The target is an NlpC/P60 family protein from Vibrio fluvialis.

Target sequence: MAFFYIYNQWQGVPYQLGGNTKRGVDCSAFVQIAYREAWQQPLPRTTSSQSQVGNAIKYKQAKYGDLVFFKTSRTTQHVGVYLGNKLFMHASTSKGVIISRLDNPYWASKFWQFRRIEDPPVVN

Starting minibinder sequence: MSYYQEQLSKMTPEQQRYLKALFRAVDDTLGDGADDDTKMRAFWAAVYEAAEKFKDEKPKIKLFLQ

The predicted pose of the binder on its target:
Amino acid sequence: MAFFYIYNQWQGVPYQLGGNTKRGVDCSAFVQIAYREAWQQPLPRTTSSQSQVGNAIKYKQAKYGDLVFFKTSRTTQHVGVYLGNKLFMHASTSKGVIISRLDNPYWASKFWQFRRIEDPPVVN
Amino acid sequence: MSYYQEQLSKMTPEQQRYLKALFRAVDDTLGDGADDDTKMRAFWAAVYEAAEKFKDEKPKIKLFLQ
């Protein structure tokens, strides 16, 4: 439920390339903030770096908390947090922080991959 | 297989080519500057247009319309 709590705090925050505050946030910063606050898990700042962490997950094995990535153009990538039931939360360029559907034709056609971030190492 | 790939697999090659051409035309027309909401609406319009194009054929284009 932690990601739903983060969504409630951030919903509607406008999109801003390079932003990382309640005045404006980009897609990878929002994911970075969400993971830090919900799971105490650091992530890299950029979508490109985030797309390479953890393990690739088969589409049908995706679950709550997995990262979902899109190739929105030849040069542009986008990232969100999967919430289950074909829903993901992200900083949308049109509406800021919202929940969108993976079965929307646009997001479906731009889908790239899911990734699962491993738990932090246990300190013995 | 992604949701998109599953939906395409239910279509004939001609239907796939037509829908993909519409999606490409939307991308080319709107460019990177259009926001996500504008793109989503245009992609829905492309789906509806393809469904209308092939309405009298089988299989029918029903993807995304649930």

All structures and outcomes here are computed predictions of the interface, and none has been tested by experiment.

## Lys39 to Gly

What happens when Lys39, in the binder's third helix, becomes Gly?

The design scores far below its parent, the starting sequence. Lys39 rests against the target's Tyr106, and with Gly the binder can no longer be placed reliably. Glycine removes the side chain and tends to loosen helices, and either effect could be responsible. Lys39 stays.

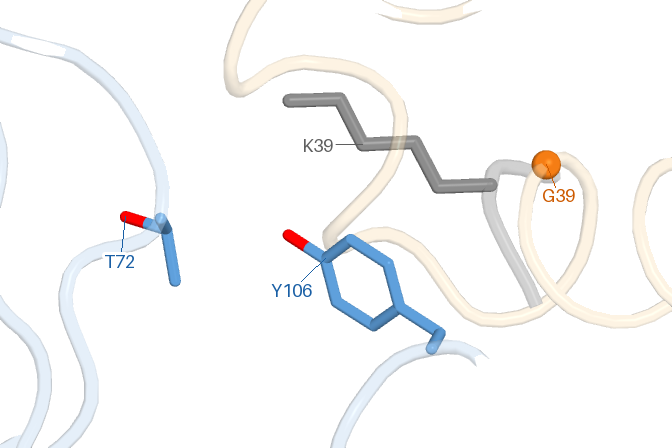
Lys39 to Gly, overlaid on the parent's pose, with the old side chain in gray, the new residue in orange and target Thr72 and Tyr106 in blue. These views use one predicted model apiece and draw its polar contacts as dashes; the text counts only contacts that most of the models share.

## Phe64 to Tyr

Does changing Phe64 to Tyr in the binder's tail make a difference?

It scores about level with the parent. Phe64 touches target Pro105, whereas Tyr lies against Arg101 and Asp103 and hydrogen bonds to Arg101. The old and new contacts appear to be of similar worth, and the edit is not kept.

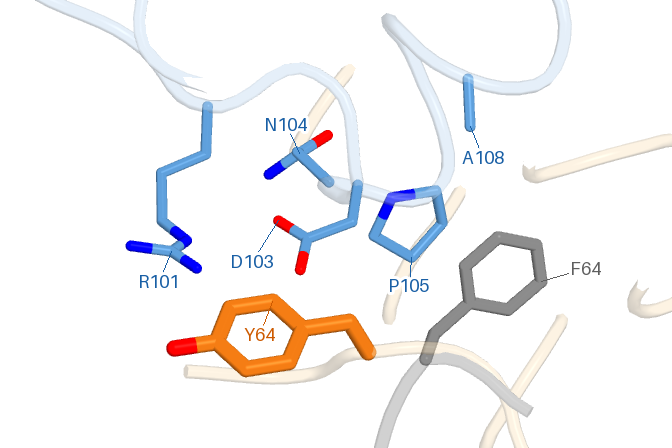
Phe64 to Tyr, near target Arg101, Asp103 and Pro105.

## Tyr3 to Asn

How does the binder fare with Tyr3 to Asn in its first helix?

It is a much poorer predicted binder. The Tyr3 ring sits against target Tyr59 and Asp103, while the Asn design has no dependable placement. A short amide probably cannot cover the same surface, so the parent stands.

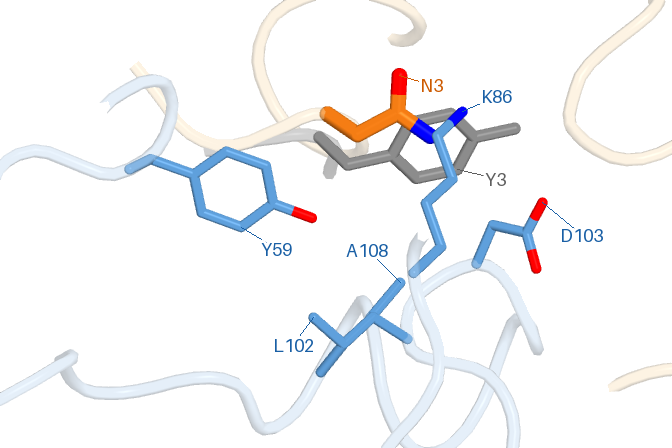
Tyr3 to Asn, beside target Tyr59, Leu102 and Asp103.

## Val26 to Ala

What comes of changing Val26 to Ala in the binder's second helix?

This design scores above the parent and replaces it. Neither residue makes lasting contact with the target, so the contacts do not explain the gain. Alanine suits helices better than valine does, which may help the binder hold its shape.

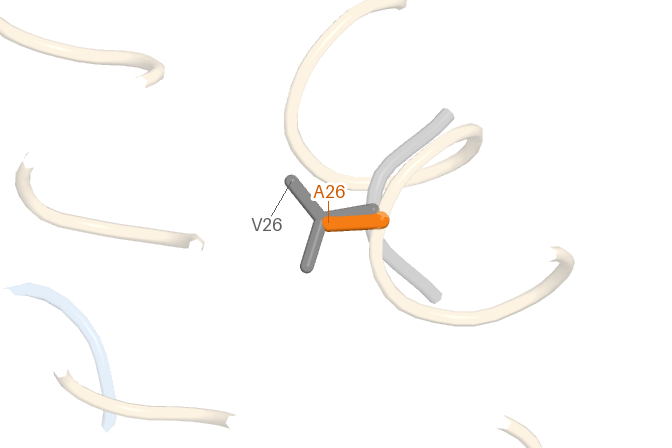
Val26 to Ala, with no target residue near enough to draw.

## Asp36 to Tyr, Phe43 to Tyr

What if the third helix takes both Asp36 to Tyr and Phe43 to Tyr?

The result is a better predicted binder, and both edits carry forward. Asp36 hydrogen bonds to target Ser92 and Thr93. Tyr36 instead bonds to Ser100 and Trp107, reaches Ser94 through its backbone, and lies against Lys95, Ile98 and Trp107. The binder's Tyr43 keeps the ring contacts with target Pro105 and Tyr106 and adds a hydrogen bond to Lys110, while binder Met40 loses touch with target Asn104. Either edit, or both, could supply the gain.

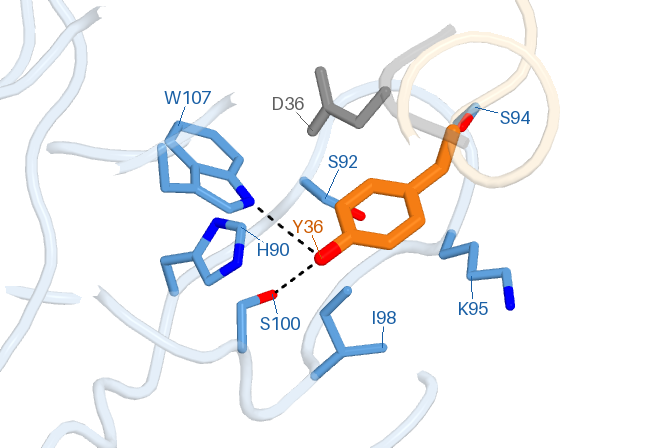
Asp36 to Tyr, among target Lys95, Ile98, Ser100 and Trp107.

## Asp27 to Glu, Ala34 to Asp, Lys39 to Arg

How do Asp27 to Glu, Ala34 to Asp and Lys39 to Arg work together?

They score far below the parent and are dropped. In the parent, Asp27 forms a salt bridge with target Lys110, Ala34 grazes target Ser94, and Lys39 leans on target Tyr106. The edited binder finds no convincing position. Glu and Arg preserve charge, so altered reach or the added charge at 34 may be the trouble, but the effects cannot be separated.

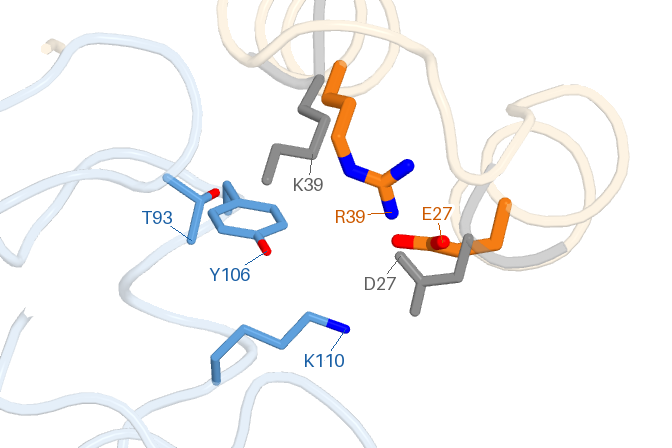
Asp27 to Glu and Lys39 to Arg, with target Thr93, Tyr106 and Lys110.

## Trp44 to Met, Phe64 to Trp

What is the effect of pairing Trp44 to Met with Phe64 to Trp?

The pair makes a poorer predicted binder and is set aside. Both positions still touch target Pro105, though perhaps with a worse fit. Elsewhere, binder Tyr36 trades target Lys95, Ile98 and its Ser100 hydrogen bond for contact with Thr93 and Tyr106, and binder Asp35 meets target Ser94. This suggests a shift in how the binder sits.

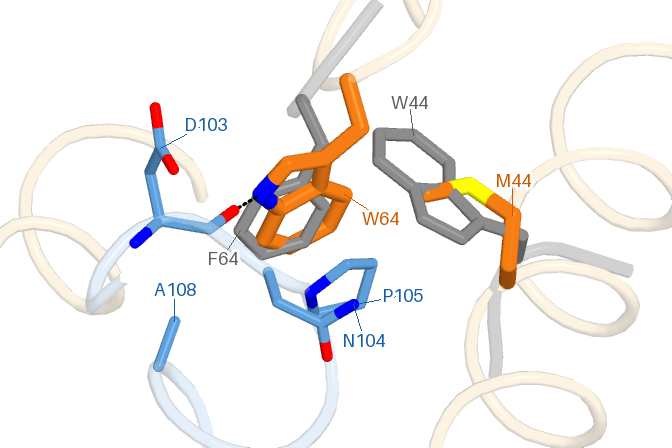
Trp44 to Met and Phe64 to Trp, around target Pro105 and Ala108.

## Tyr36 to Asp

What does Tyr36 to Asp, a return to the starting residue, do alone?

It scores below the parent, so Tyr36 stays. Asp recovers hydrogen bonds with target Thr93 and still touches Trp107, but gives up the bonds to Ser94, Ser100 and Trp107 and the contact with Lys95 and Ile98. In this parent, the ring's wider reach seems to be worth more.

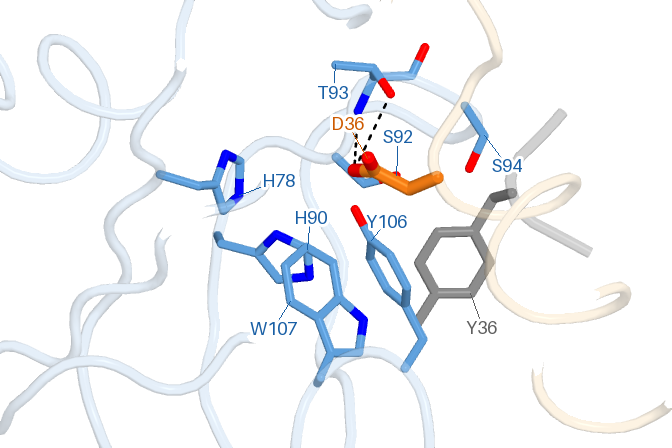
Tyr36 to Asp, near target Thr93, Ser94 and Trp107.

## Ser2 to Tyr, Tyr36 to Asn, Trp44 to Phe

Where do Ser2 to Tyr, Tyr36 to Asn and Trp44 to Phe leave the design?

It lands far below the parent, and none is kept. The parent's Ser2 touches target Tyr59 and Phe111, its Tyr36 lies by target Trp107, and its Trp44 meets target Pro105. With all three changed, the binder's placement is uncertain. Crowding at position 2 and lost surface at 36 or 44 are all plausible causes.

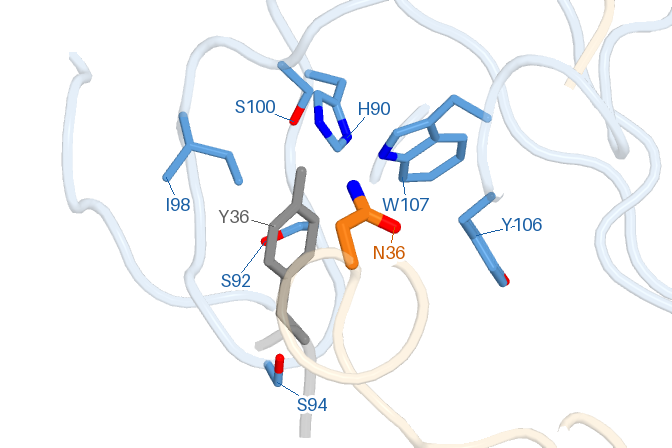
Tyr36 to Asn, overlaid on the parent's pose, with target Ile98, Ser100 and Trp107.

## Tyr3 to Phe

How does the binder respond to Tyr3 to Phe?

It scores essentially the same, and the parent is retained. Phe touches target Tyr59 and Asp103 just as Tyr does. Taken with the Asn design, this suggests that the ring matters here and the hydroxyl is dispensable.

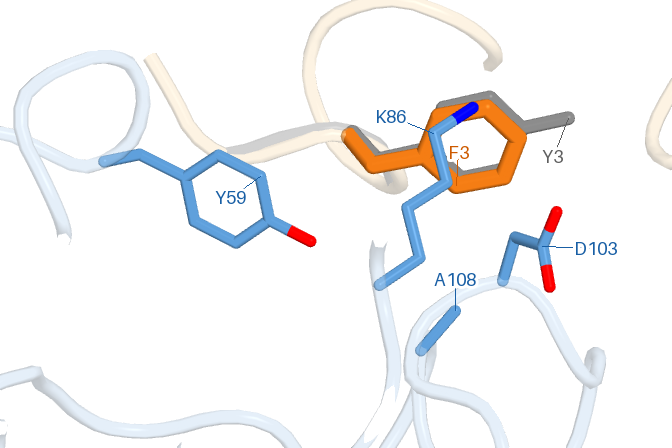
Tyr3 to Phe, beside target Tyr59 and Asp103.

## Tyr4 to Arg

What about Tyr4 to Arg, one step along the first helix?

This is a far poorer predicted binder. Tyr4 lies over target Ala108 and Ser109, and the Arg design yields no trustworthy complex. These small, uncharged residues probably suit a flat ring better than a flexible, charged chain. Tyr4 remains.

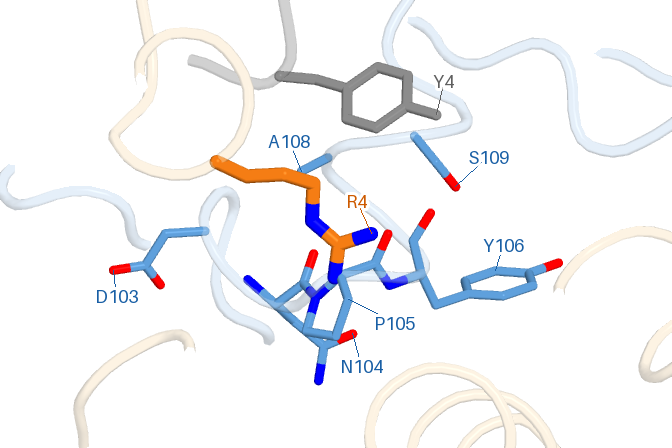
Tyr4 to Arg, overlaid on the parent's pose, near target Ala108 and Ser109.

## Tyr36 to Asp, Met40 to Glu, Leu65 to Phe

What follows when Tyr36 to Asp comes with Met40 to Glu and Leu65 to Phe?

The design scores above the parent and takes its place. Asp36 exchanges the tyrosine's hydrogen bonds for ones to target Ser92 and Thr93. Where Met40 only touches target Tyr106, Glu40 also hydrogen bonds to Asn104 and Trp107. The binder's Asp35 and Asp37 gain contact with target Ser94, while neither residue at 65 holds a steady contact.

Since Tyr36 to Asp alone scores lower, the other edits must more than compensate. Glu40 is the likelier source, as it takes over bonding to Trp107, but no design isolates it.

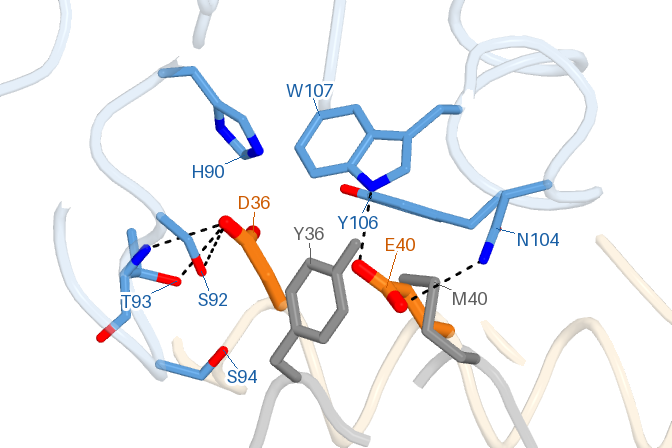
Tyr36 to Asp and Met40 to Glu, with target Ser92, Thr93, Asn104 and Trp107.

## Tyr3 to Phe, Ala25 to Ser, Phe64 to Asp

How does a design with Tyr3 to Phe, Ala25 to Ser and Phe64 to Asp compare?

It is a better predicted binder and becomes the parent. Phe3 keeps the contacts with target Tyr59 and Asp103, and position 25 has no lasting contact either way. Asp64 leaves target Pro105 and only brushes Asp103, while the binder's Gln66 settles against target Arg101 and Asp103. Tyr3 to Phe is neutral in the earlier design, so a rearranged tail may explain the gain, though Ser25 could contribute.

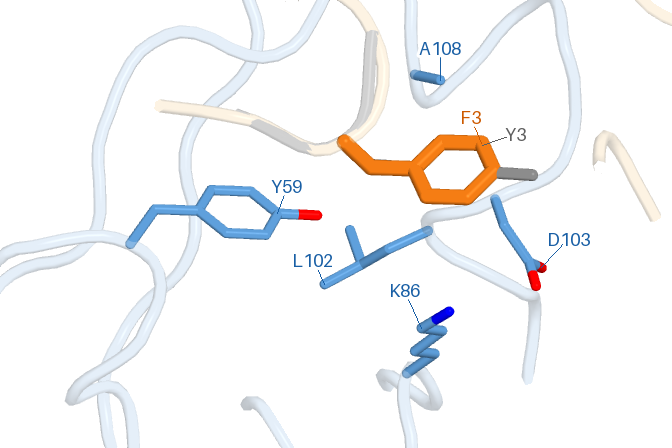
Tyr3 to Phe, with target Tyr59, Leu102 and Asp103.

## Tyr4 to His, Asp32 to Asn, Phe65 to Tyr

What do Tyr4 to His, Asp32 to Asn and Phe65 to Tyr do in combination?

They put the design far below the parent and are discarded. His4 only skims target Asp103 and Ala108, where Tyr4 rests on Ala108 and Ser109. Asn32 loses the aspartate's faint contact with target Ser73, Thr75 and Thr76. The parent's Phe65 now lies against target Pro105 and Ala108, but Tyr65 does not stay there. Binder Asp37 also loses its side-chain hold on target Ser94. The lost ring contacts are plausible causes, though no edit is tested alone.

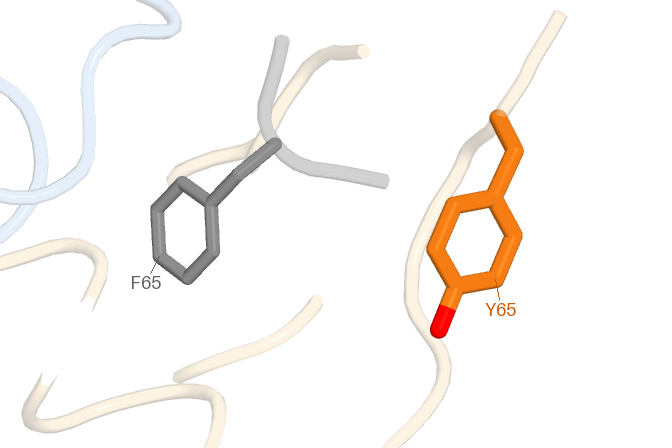
Phe65 to Tyr, with the parent overlaid on the new pose and no target residue near enough to draw.

## Asp37 to Tyr, Tyr43 to Thr

What happens with Asp37 to Tyr and Tyr43 to Thr in the third helix?

A much poorer predicted binder results, and the parent stands. Asp37 hydrogen bonds to target Ser94 and forms a salt bridge with Lys95, while binder Tyr43 spans target Pro105, Tyr106 and Lys110. The edited binder has no well-defined position, perhaps for want of the charge, the ring or both.

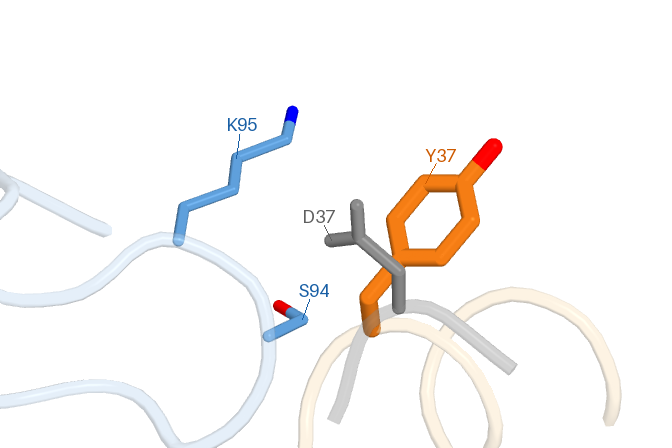
Asp37 to Tyr, overlaid on the parent's pose, beside target Ser94 and Lys95.

## Asp36 to Tyr, Lys39 to Ala

How does Asp36 to Tyr fare alongside Lys39 to Ala?

The design roughly ties with the parent and is not adopted. Tyr36 gives up the aspartate's side-chain bonds to target Ser92 and Thr93, but bonds to His78 and adds contact with Thr72 and Tyr106. Ala39 still touches target Tyr106, so lysine's charge appears unnecessary in this setting, although the edits may offset each other.

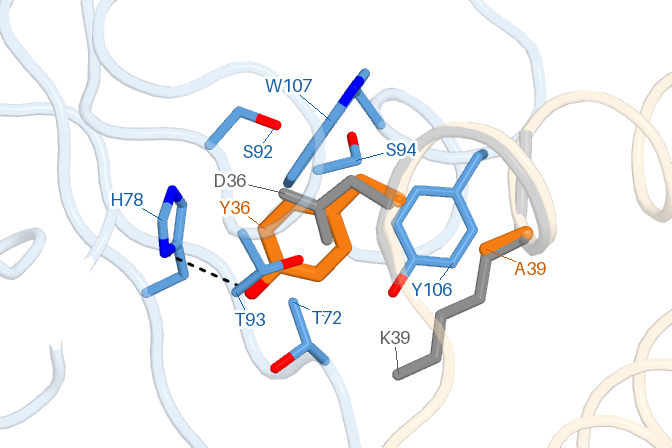
Asp36 to Tyr and Lys39 to Ala, among target Thr72, His78, Tyr106 and Trp107.

## Asp36 to Gln

Does Asp36 to Gln change the prediction?

It scores about even with the parent, which keeps Asp36. Gln leaves target Ser92 and Thr93, bonds to Ser94 through its backbone, and touches Lys95, Tyr106 and Trp107. Binder Glu40 gains a hydrogen bond to target Asn104, while binder Asp35 loses its contact with target Ser94 and Asp37 its hydrogen bonds there. Gains and losses seem to balance.

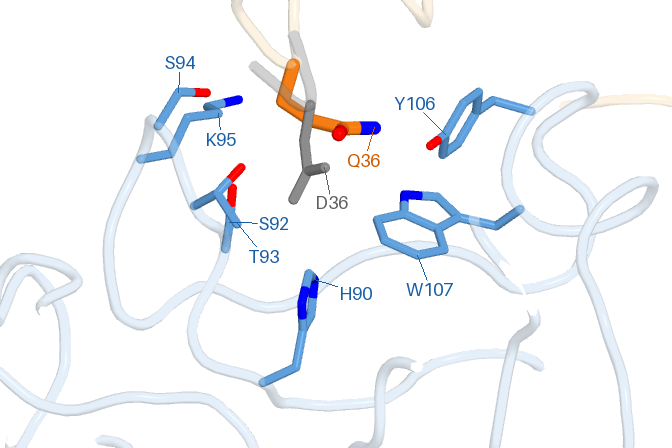
Asp36 to Gln, near target Ser94, Lys95, Tyr106 and Trp107.

## The best design and what the predictions favor

The best design is the one made by Tyr3 to Phe, Ala25 to Ser and Phe64 to Asp. It also inherits Val26 to Ala, Met40 to Glu, Phe43 to Tyr and Leu65 to Phe. It scores far above the start, and its interface is predicted with confidence.

Final sequence: MSFYQEQLSKMTPEQQRYLKALFRSADDTLGDGADDDTKERAYWAAVYEAAEKFKDEKPKIKLDFQ

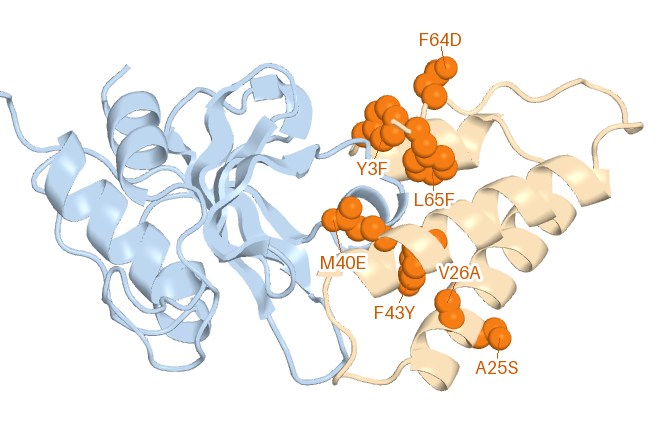
The final complex, with the target in pale blue, the binder in pale orange and side chains that differ from the start as orange spheres.

The predictions favor a binder that surrounds the target's helical stretch from Pro105 to Lys110 with mostly aromatic side chains: Tyr4, Phe23, Tyr43, Trp44, Val47 and Phe65. Binder position 3 suits a ring, either Phe or Tyr, against target Tyr59.

Around this patch they favor polar partners. Binder Glu6, Asp27 and Asp37 pair with target Lys60, Lys110 and Lys95, respectively. Binder Glu40 hydrogen bonds to target Trp107, Tyr43 to target Lys110, and the Gln66 backbone to target Asp103. Position 36 depends on its surroundings: Tyr scores above Asp in the Met40 parent, while later designs with Asp, Gln or Tyr (paired with Ala39) score alike.

The predictions disfavor Gly at 39, Asn at 3 and Arg at 4. They also disfavor combinations that disturb Asp27 or Asp37 or shrink the side chains at 43 or 44, although those edits are never tested singly.